Mutating an antibody Fv against a RelE/ParE family toxin

The target is a type II toxin-antitoxin system RelE/ParE family toxin from Myxococcota: MKRTLRVLPDAEAELQSAAMWYEEKRRGLGIEFVAVVDRAFQSVLENPEACPVWRPDRPYRKRLLKRFPYVVFFSVDAATVEIVAVAHAKRRPGYWLDRRR

The starting Fv, numbered sequentially along each chain: VH: EVQLVESGPALVKPTQTLTLTCSFSGFSFTPIFNYVSWIRQPPGKALEWLALININEGSDYITYSSSLKTRLTISKDTSKSQVVLTMTNMDPVDTATYYCARYELKLDELLPGLNLWGRGTLVTVSS VL: QPVLTQPPSASGTPGQRVTISCSGSSSNFGDLYVSWYQQVPGTAPKLLIYGDNKRPSGVPDRFSGSKSATSASLAISGLQSEDEADYYCAAQENIFFGSMVFGGGTKLTVL

The predicted pose of the binder on its target:
Amino acid sequence: MKRTLRVLPDAEAELQSAAMWYEEKRRGLGIEFVAVVDRAFQSVLENPEACPVWRPDRPYRKRLLKRFPYVVFFSVDAATVEIVAVAHAKRRPGYWLDRRR
Amino acid sequence: EVQLVESGPALVKPTQTLTLTCSFSGFSFTPIFNYVSWIRQPPGKALEWLALININEGSDYITYSSSLKTRLTISKDTSKSQVVLTMTNMDPVDTATYYCARYELKLDELLPGLNLWGRGTLVTVSS
Amino acid sequence: QPVLTQPPSASGTPGQRVTISCSGSSSNFGDLYVSWYQQVPGTAPKLLIYGDNKRPSGVPDRFSGSKSATSASLAISGLQSEDEADYYCAAQENIFFGSMVFGGGTKLTVL
Repeated sequence: MKRTLRVLPDAEAELQSAAMWYEEKRRGLGIEFVAVVDRAFQSVLENPEACPVWRPDRPYRKRLLKRFPYVVFFSVDAATVEIVAVAHAKRRPGYWLDRRR
Repeated sequence: EVQLVESGPALVKPTQTLTLTCSFSGFSFTPIFNYVSWIRQPPGKALEWLALININEGSDYITYSSSLKTRLTISKDTSKSQVVLTMTNMDPVDTATYYCARYELKLDELLPGLNLWGRGTLVTVSS
Repeated sequence: QPVLTQPPSASGTPGQRVTISCSGSSSNFGDLYVSWYQQVPGTAPKLLIYGDNKRPSGVPDRFSGSKSATSASLAISGLQSEDEADYYCAAQENIFFGSMVFGGGTKLTVL
């Protein structure tokens, strides 16, 4: 049961922006952030149903990042895990809902 | 097997606009941004970096050489697996071999490098 | 734009250790990532060292890199005749990269 990973453009932009911000704070910190995100993406690909559902009436799941105040939101079907957001924990819940493509 | 191939005119007249295309295939797509750079090398001279663009779908992240940025435009067409560079107002001093090269920010390595290069295309600027 | 200065040439005999320096003109050189490239004449450059001191797969461990706040070095131990080439350092900002700059190159001759 092998799925492909798709990262939505807005989620890629969030990942890039966050990594850049951390790297400017300290050389190598943005790279550490990317490593944590990569580990989370691989974990989600391996077992997406182990991640909590975000809301019962929505087809999205969440994965909290270790060490960084970020949450990965994704949807899953038989073929694909789709990353819809790499969201700072302080952002308004569901701000990414209109990214459906 | 990842490949990059440069294409464009071998001869350009002074003042004309050069358009170069980098076609890429066989690359292993990671969730992290992948980058293509353009580099040129005049005959017998040093490498000179020109521009960079990410090749993932979505928003563009672009940087240009500060000395040439008014003459350069870089863009991508991810559906065609292509990056396009245009350089305006060509001059004989712009005669060079033009390379495209790829960064891949690999998640396991986490550090950048231009680890794949095209063979280059010689562009001569002459009357 | 930062300037990277390399000696225009270096030489050694087979089996020796040779170093090639790369000094940066900017005060933020210590924050940049350095990479090194080998170019055999008539061919495209090949990545030897990235992230200051890492080797990609397939590059022999006799190539090594180091970096300080003001300079970087490429070391080649056990020099071989096929190491005769041009060598370029390059420097770049963080993972999403501002400007990249190449050094002027060093022609290594194996005697």

All structures and changes in binding are predictions, not measurements.

The first step combines VH Y35Q in CDR-H1, G58I in CDR-H2 and L107Q in CDR-H3. The predicted verdict on binding: worsened. Neither the starting parent nor the variant can be placed reliably on the target, so contacts offer no explanation. All three mutations are dropped.

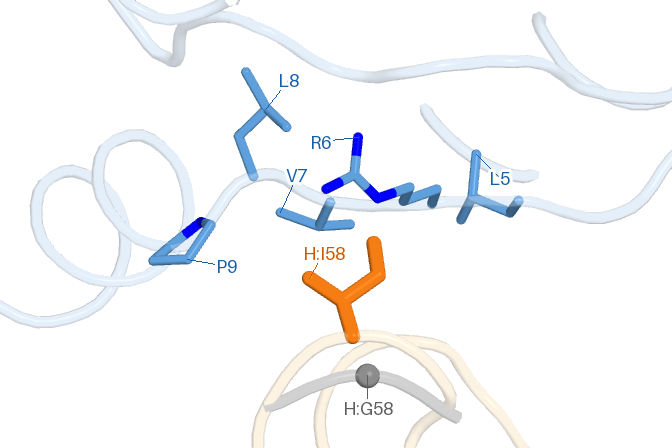
VH G58I near target L5, R6, V7, L8 and P9, with the old binder laid onto the new pose, the old residue gray, the new one orange and the target's residues blue. These views use one predicted model apiece and draw its polar contacts as dashes; a bond that most other predictions lack is treated as absent in the text.

The VH F33N variant, built from the same parent, is predicted to be the weaker binder. A small amide replaces an aromatic ring in CDR-H1, but the pose is still too uncertain to say what the ring touched. VH F33 stays.

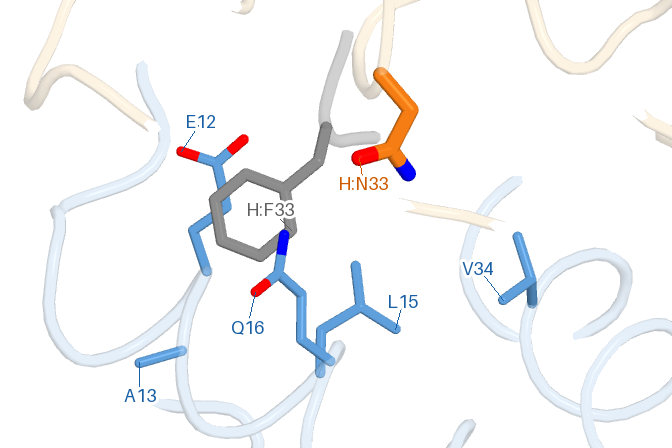
VH F33N with target E12, A13, L15, Q16 and V34.

With VH N56S in CDR-H2 and VL F97T in CDR-L3, predicted binding improves greatly. A credible pose now emerges, in which VH S56 lies at the edge of target E12 and VL T97 grazes target M20. Both side chains are smaller than before and may let the loops settle against this helix, though their effects cannot be separated. This variant becomes the parent.

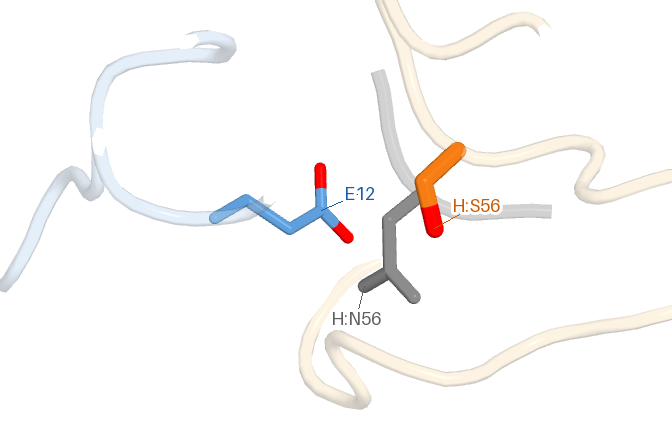
VH N56S with target E12.

Against the target, the VH T30N variant is predicted to perform worse than the parent. Neither residue makes a lasting contact from this CDR-H1 position. Elsewhere, VL T97 packs against target M20 while VL N94 loses its hydrogen bond to the M20 backbone, so the cost may be indirect. The mutation is dropped.

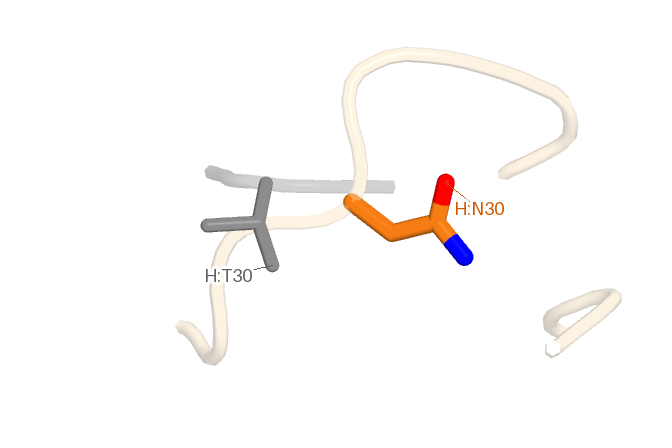
VH T30N, with no target residue close enough to draw.

Next come VH S59M and VL T97A, and predicted binding worsens. Position 59 in CDR-H2 stays clear of the target, while VL A97 brushes target Q16 instead of M20. VH F33 gains packing on target L15 and V34, and VH Y61 bonds to the target A13 backbone. These gains apparently do not offset the lost packing of VH L107 on target F41 and VL F96 on target I31. Neither mutation is kept.

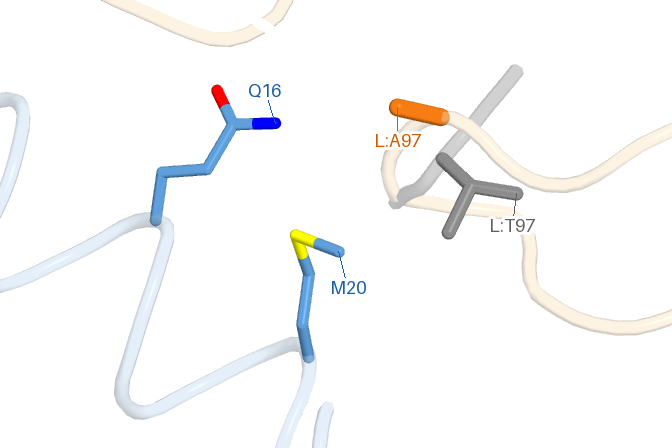
VL T97A with target Q16 and M20.

VL D31R, applied to the parent, yields a binder predicted to be tighter. This CDR-L1 residue hydrogen-bonds to target R27 through its backbone both before and after. No new contact accounts for the gain, but a positive side chain may sit better than a negative one near target E23 and E24. The mutation is carried forward.

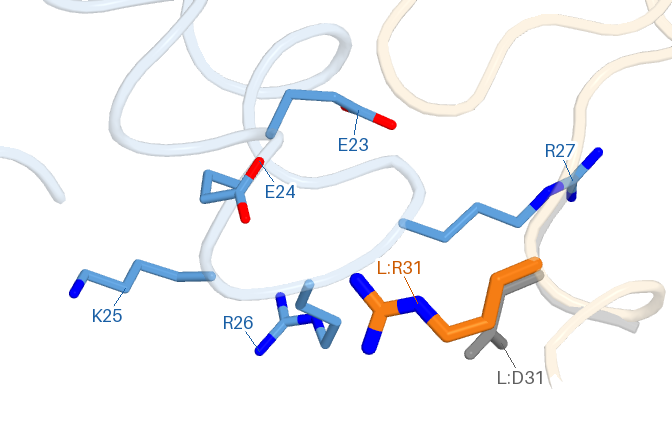
VL D31R with target E23, E24, K25, R26 and R27.

For VH L110Y in CDR-H3, the predicted verdict on binding: worsened. The leucine packs on target I31 and V34, whereas the longer tyrosine lies along V34, A35 and D38 and hydrogen-bonds to D38. The pose shifts. VH L111 takes over target I31, and the VL G30 and L32 backbones bond to target R27. However, VH S56, Y35 and Y61 lose their contacts with target E12, Q16 and M20, respectively. A good local fit seems to cost contacts on the other helix, and the parent stands.

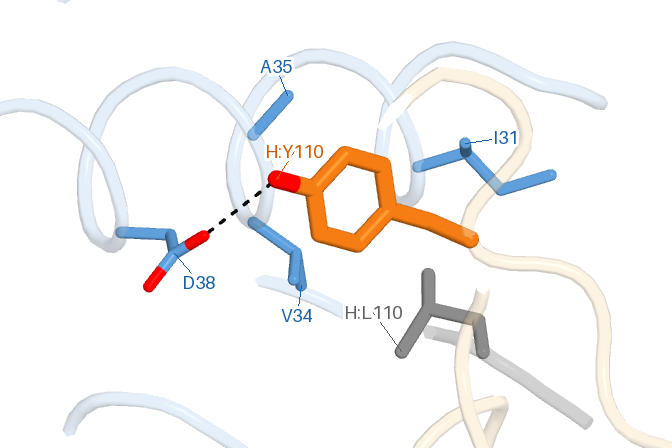
VH L110Y with target I31, V34, A35 and D38.

A variant with VL D52G and F96N is predicted to be much the weaker binder. In the parent, VL D52 in CDR-L2 forms a salt bridge with target R27, and VL F96 in CDR-L3 nestles among target A19, M20, E23, G30, I31 and V34. Glycine cannot pair with the arginine, asparagine only skims target Q16, and the Fv adopts a different pose. Either loss could be responsible, and both mutations are dropped.

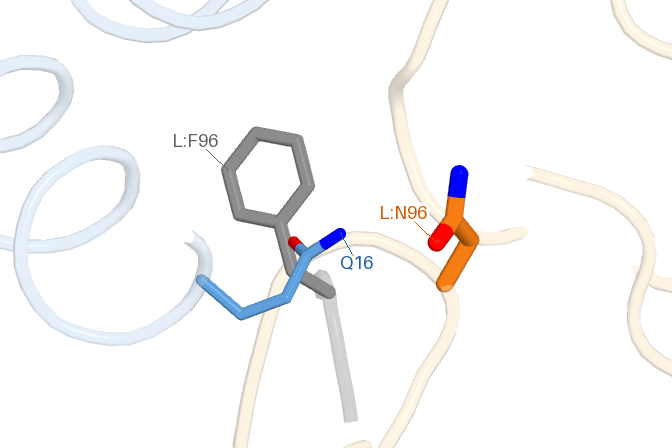
VL F96N near target Q16, with the old binder laid onto the new pose.

With VH L107R, predicted binding weakens sharply. The CDR-H3 leucine packs on target D38 and F41, while the arginine rests on Q42 instead. As the pose shifts, VH I32 moves from target L15 to F41, VH F33 moves from target Q16 to D38, and VH G58 pairs with the target V7 backbone. The bond from VH Y35 to target Q16 breaks. With the rest of this parent unchanged, the new arrangement apparently fails to repay what it displaces. The parent is retained.

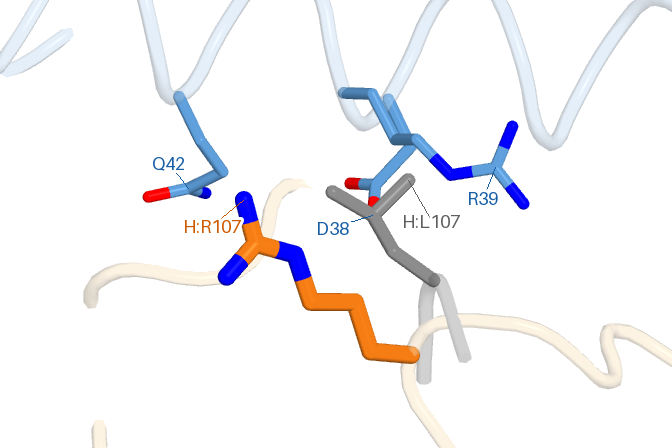
VH L107R near target D38, R39 and Q42, with the old binder laid onto the new pose.

The VH L110V variant is predicted to perform on par with the parent. The shorter valine only just reaches target I31 and V34, but VH L107 gains packing on V34, which may compensate. The parent keeps its leucine.

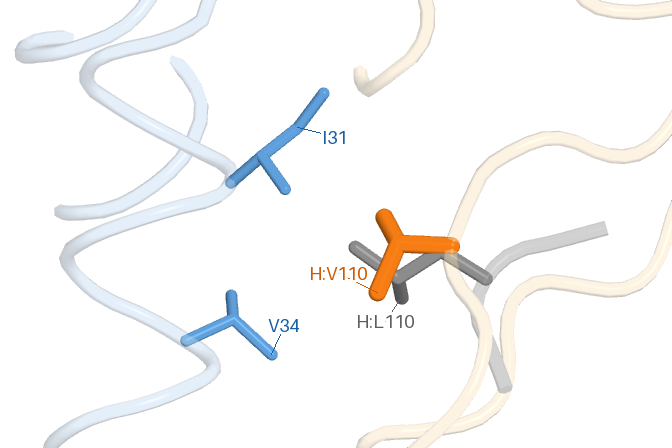
VH L110V with target I31 and V34.

The next step combines VH S56I with VL Y33D and N94S, and predicted binding worsens greatly. Isoleucine cannot keep the hydrogen bond from VH S56 to target E12. VL Y33 in CDR-L1 packs on target E23, R27 and I31 and hydrogen-bonds to E23 and the G28 backbone, and aspartate replaces all of this with a salt bridge to R27. VL S94 gives up the asparagine's packing on target E23 and its bond to the M20 backbone. The new charge pair seems poor payment for these combined losses, and nothing is kept.

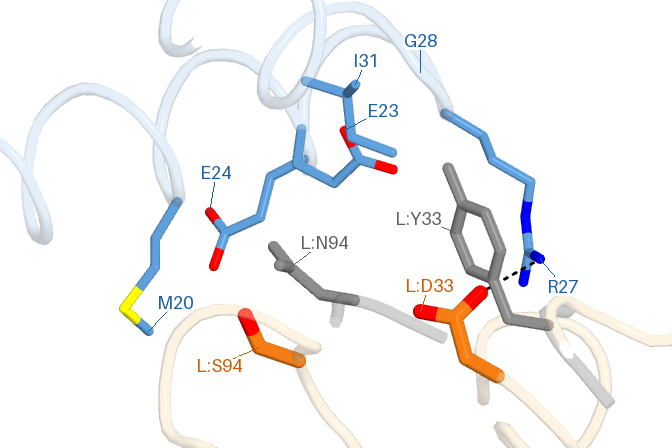
VL Y33D and N94S with target M20, E23, E24, R27, G28 and I31.

VH G58F yields a binder predicted to be far looser. The glycine lightly touches target P9, while the phenylalanine packs on L5 and makes a backbone hydrogen bond with V7 in the target's strand. The pose shifts, bringing VH S59 and Y61 to target E12 and VH D60 to target R6. It also pulls VH S56 off target E12, VH Y61 off M20 and VH L107 off F41. The ring may be too bulky to fit without disturbing the helix contacts. Glycine stays.

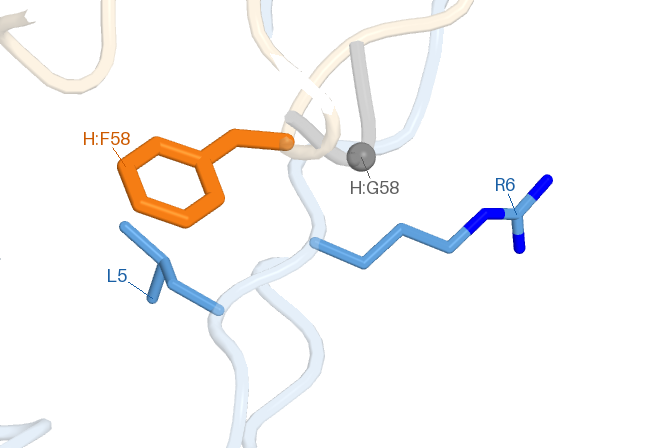
VH G58F near target L5 and R6, with the old binder laid onto the new pose.

For VH Y35F, the predicted verdict on binding: greatly worsened. Removing the hydroxyl removes this CDR-H1 residue's hydrogen bond to target Q16. VH S56 also loses target E12, VH L107 loses F41 and VL Y33 loses its packing on E23, although VH I32 gains F41 and VL L32 gains R27. The hydroxyl probably helps hold this parent's pose, and the tyrosine is retained.

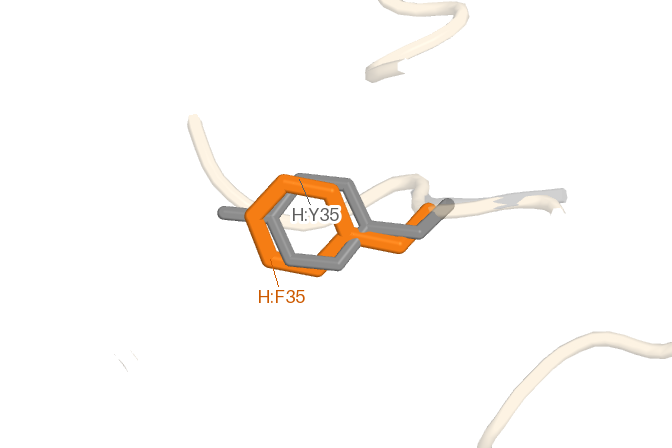
VH Y35F, with the old binder laid onto the new pose and no target residue close enough to draw.

A variant with VH E57P, L107R and L110Y is built from the parent and is predicted to be the stronger binder. VH Y110 again packs on target V34, A35 and D38 and hydrogen-bonds to D38. VH R107 leaves target D38 and F41 and only grazes Q42, and VH P57 gives up the glutamate's slight contact with target P9. In the shifted pose, VH T30 bonds to target D38, VH P31 packs on Q42 and VH I32 moves from L15 to F41, while VH F33 and Y35 lose target Q16.

Both CDR-H3 mutations were predicted to hurt on their own, so the benefit depends on context. They may suit the same shifted pose, or proline may stiffen CDR-H2 in a useful shape, but no variant separates these ideas. All three are carried forward.

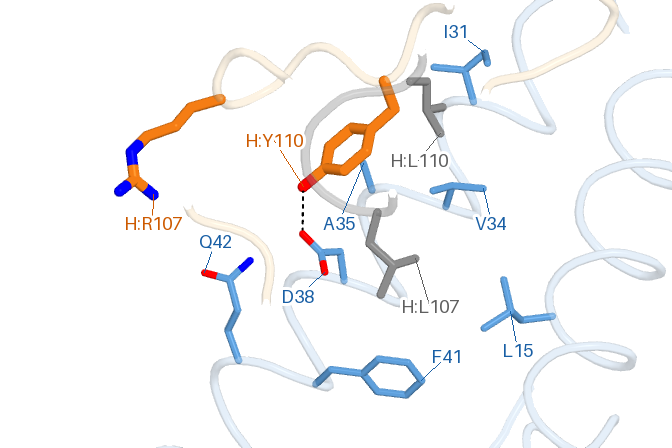
VH L110Y and L107R with target L15, I31, V34, A35, D38, F41 and Q42.

With VH T30D and I32L, predicted binding weakens greatly. Aspartate replaces the threonine's hydrogen bond to target D38 with a like charge beside it, which is probably repulsive. Leucine keeps target F41 but trades V7 for D38. VH R107 gains a salt bridge to target D38, yet the bonds from VH N54 to target E12, VH G58 to V7 and VH D108 to R39 are lost. The blame cannot be divided, and both mutations are dropped.

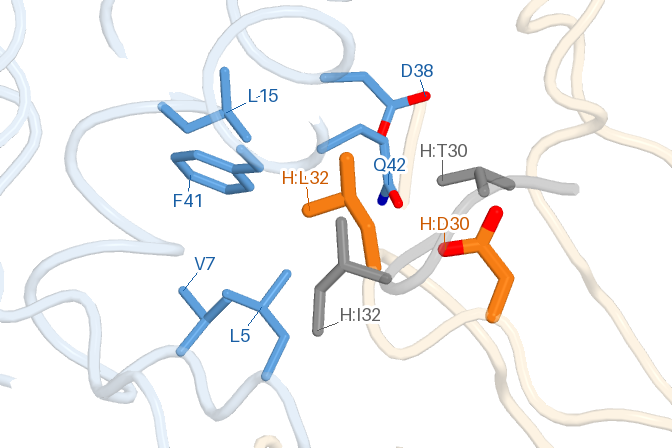
VH I32L and T30D with target L5, V7, L15, D38, F41 and Q42.

The VL P56A variant is predicted to perform far worse than the parent. This CDR-L2 position makes no stable contact with either residue, and the only change seen is added packing of VL F96 on target V34. The contacts do not explain the result. Proline stays.

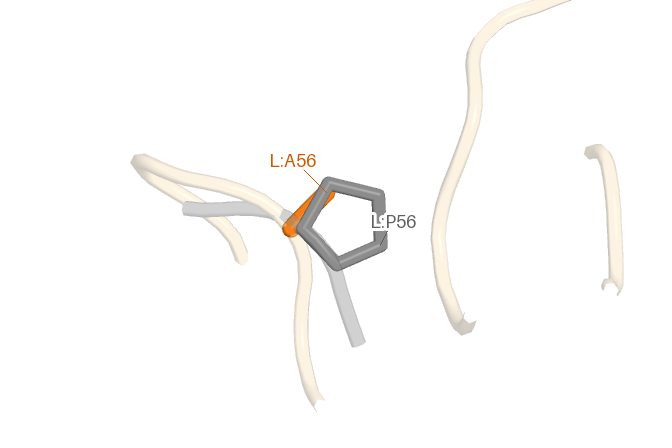
VL P56A, with no target residue close enough to draw.

With VH S59Y, predicted binding worsens greatly. The serine hydrogen-bonds to target E12, while the tyrosine packs on P9, E12 and A13. VL R31 gains bonds to the target E23 and E24 backbones, and VH I32 swaps target V7 for L15, but VH T30 loses target D38 and VH P31 loses Q42. The larger side chain seems to lever CDR-H1 out of place, and the mutation is dropped.

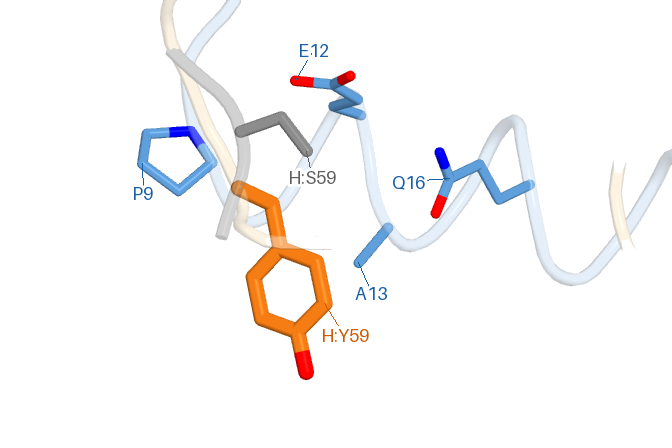
VH S59Y near target P9, E12, A13 and Q16, with the old binder laid onto the new pose.

The best design overall carries VH N56S, E57P, L107R and L110Y with VL D31R and F97T. It is predicted to bind far better than the start, and its interface is modelled with confidence: VH: EVQLVESGPALVKPTQTLTLTCSFSGFSFTPIFNYVSWIRQPPGKALEWLALINISPGSDYITYSSSLKTRLTISKDTSKSQVVLTMTNMDPVDTATYYCARYELKRDEYLPGLNLWGRGTLVTVSS VL: QPVLTQPPSASGTPGQRVTISCSGSSSNFGRLYVSWYQQVPGTAPKLLIYGDNKRPSGVPDRFSGSKSATSASLAISGLQSEDEADYYCAAQENIFTGSMVFGGGTKLTVL

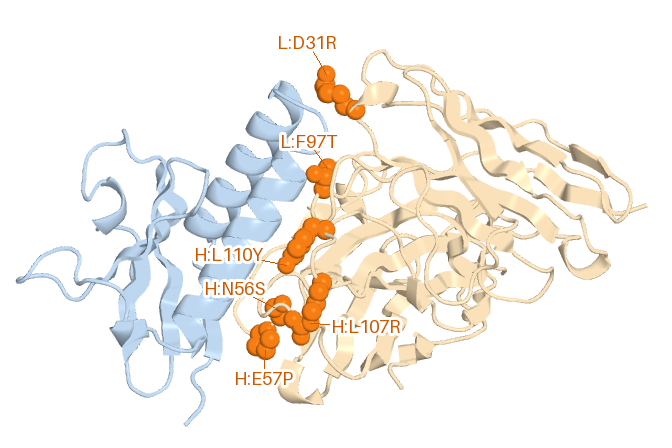
The final complex, with the target pale blue, the binder pale orange and the side chains that differ from the start as orange spheres.

The predictions favor a binder that covers the target's two helices with hydrophobic and aromatic side chains. VL F96 lies on target Q16, A19 and M20, VH Y61 on E12 and Q16, VH F33 on L15, V34 and D38, and VH L111 on I31. VH P31 and I32 extend the packing to target L5, V7, F41 and Q42. Tyrosine suits places that offer both packing and a hydrogen bond: VL Y33 at target E23 and, with its companion mutations, VH Y110 at target D38.

Around this core, the modelled interface favors small, neutral hydrogen-bond donors facing acids, with VH N54 and S59 at target E12 and VH T30 at D38. Aspartates meet the arginines, with VH D60 at target R6, VH D108 at R39 and VL D52 at R27, which also bonds to the CDR-L1 backbone. VH G58 pairs with the backbone of the target's strand at V7, and arginine is preferred to aspartate at VL 31.

The predictions argue against bulky side chains at VH 58 and 59, against replacing VL P56 with alanine and, from combined mutations only, against an acid beside target D38 or the loss of the rings at VL 33 and 96. They favor judging VH 57, 107 and 110 together, since a mutation that costs predicted binding alone can belong to a better combination.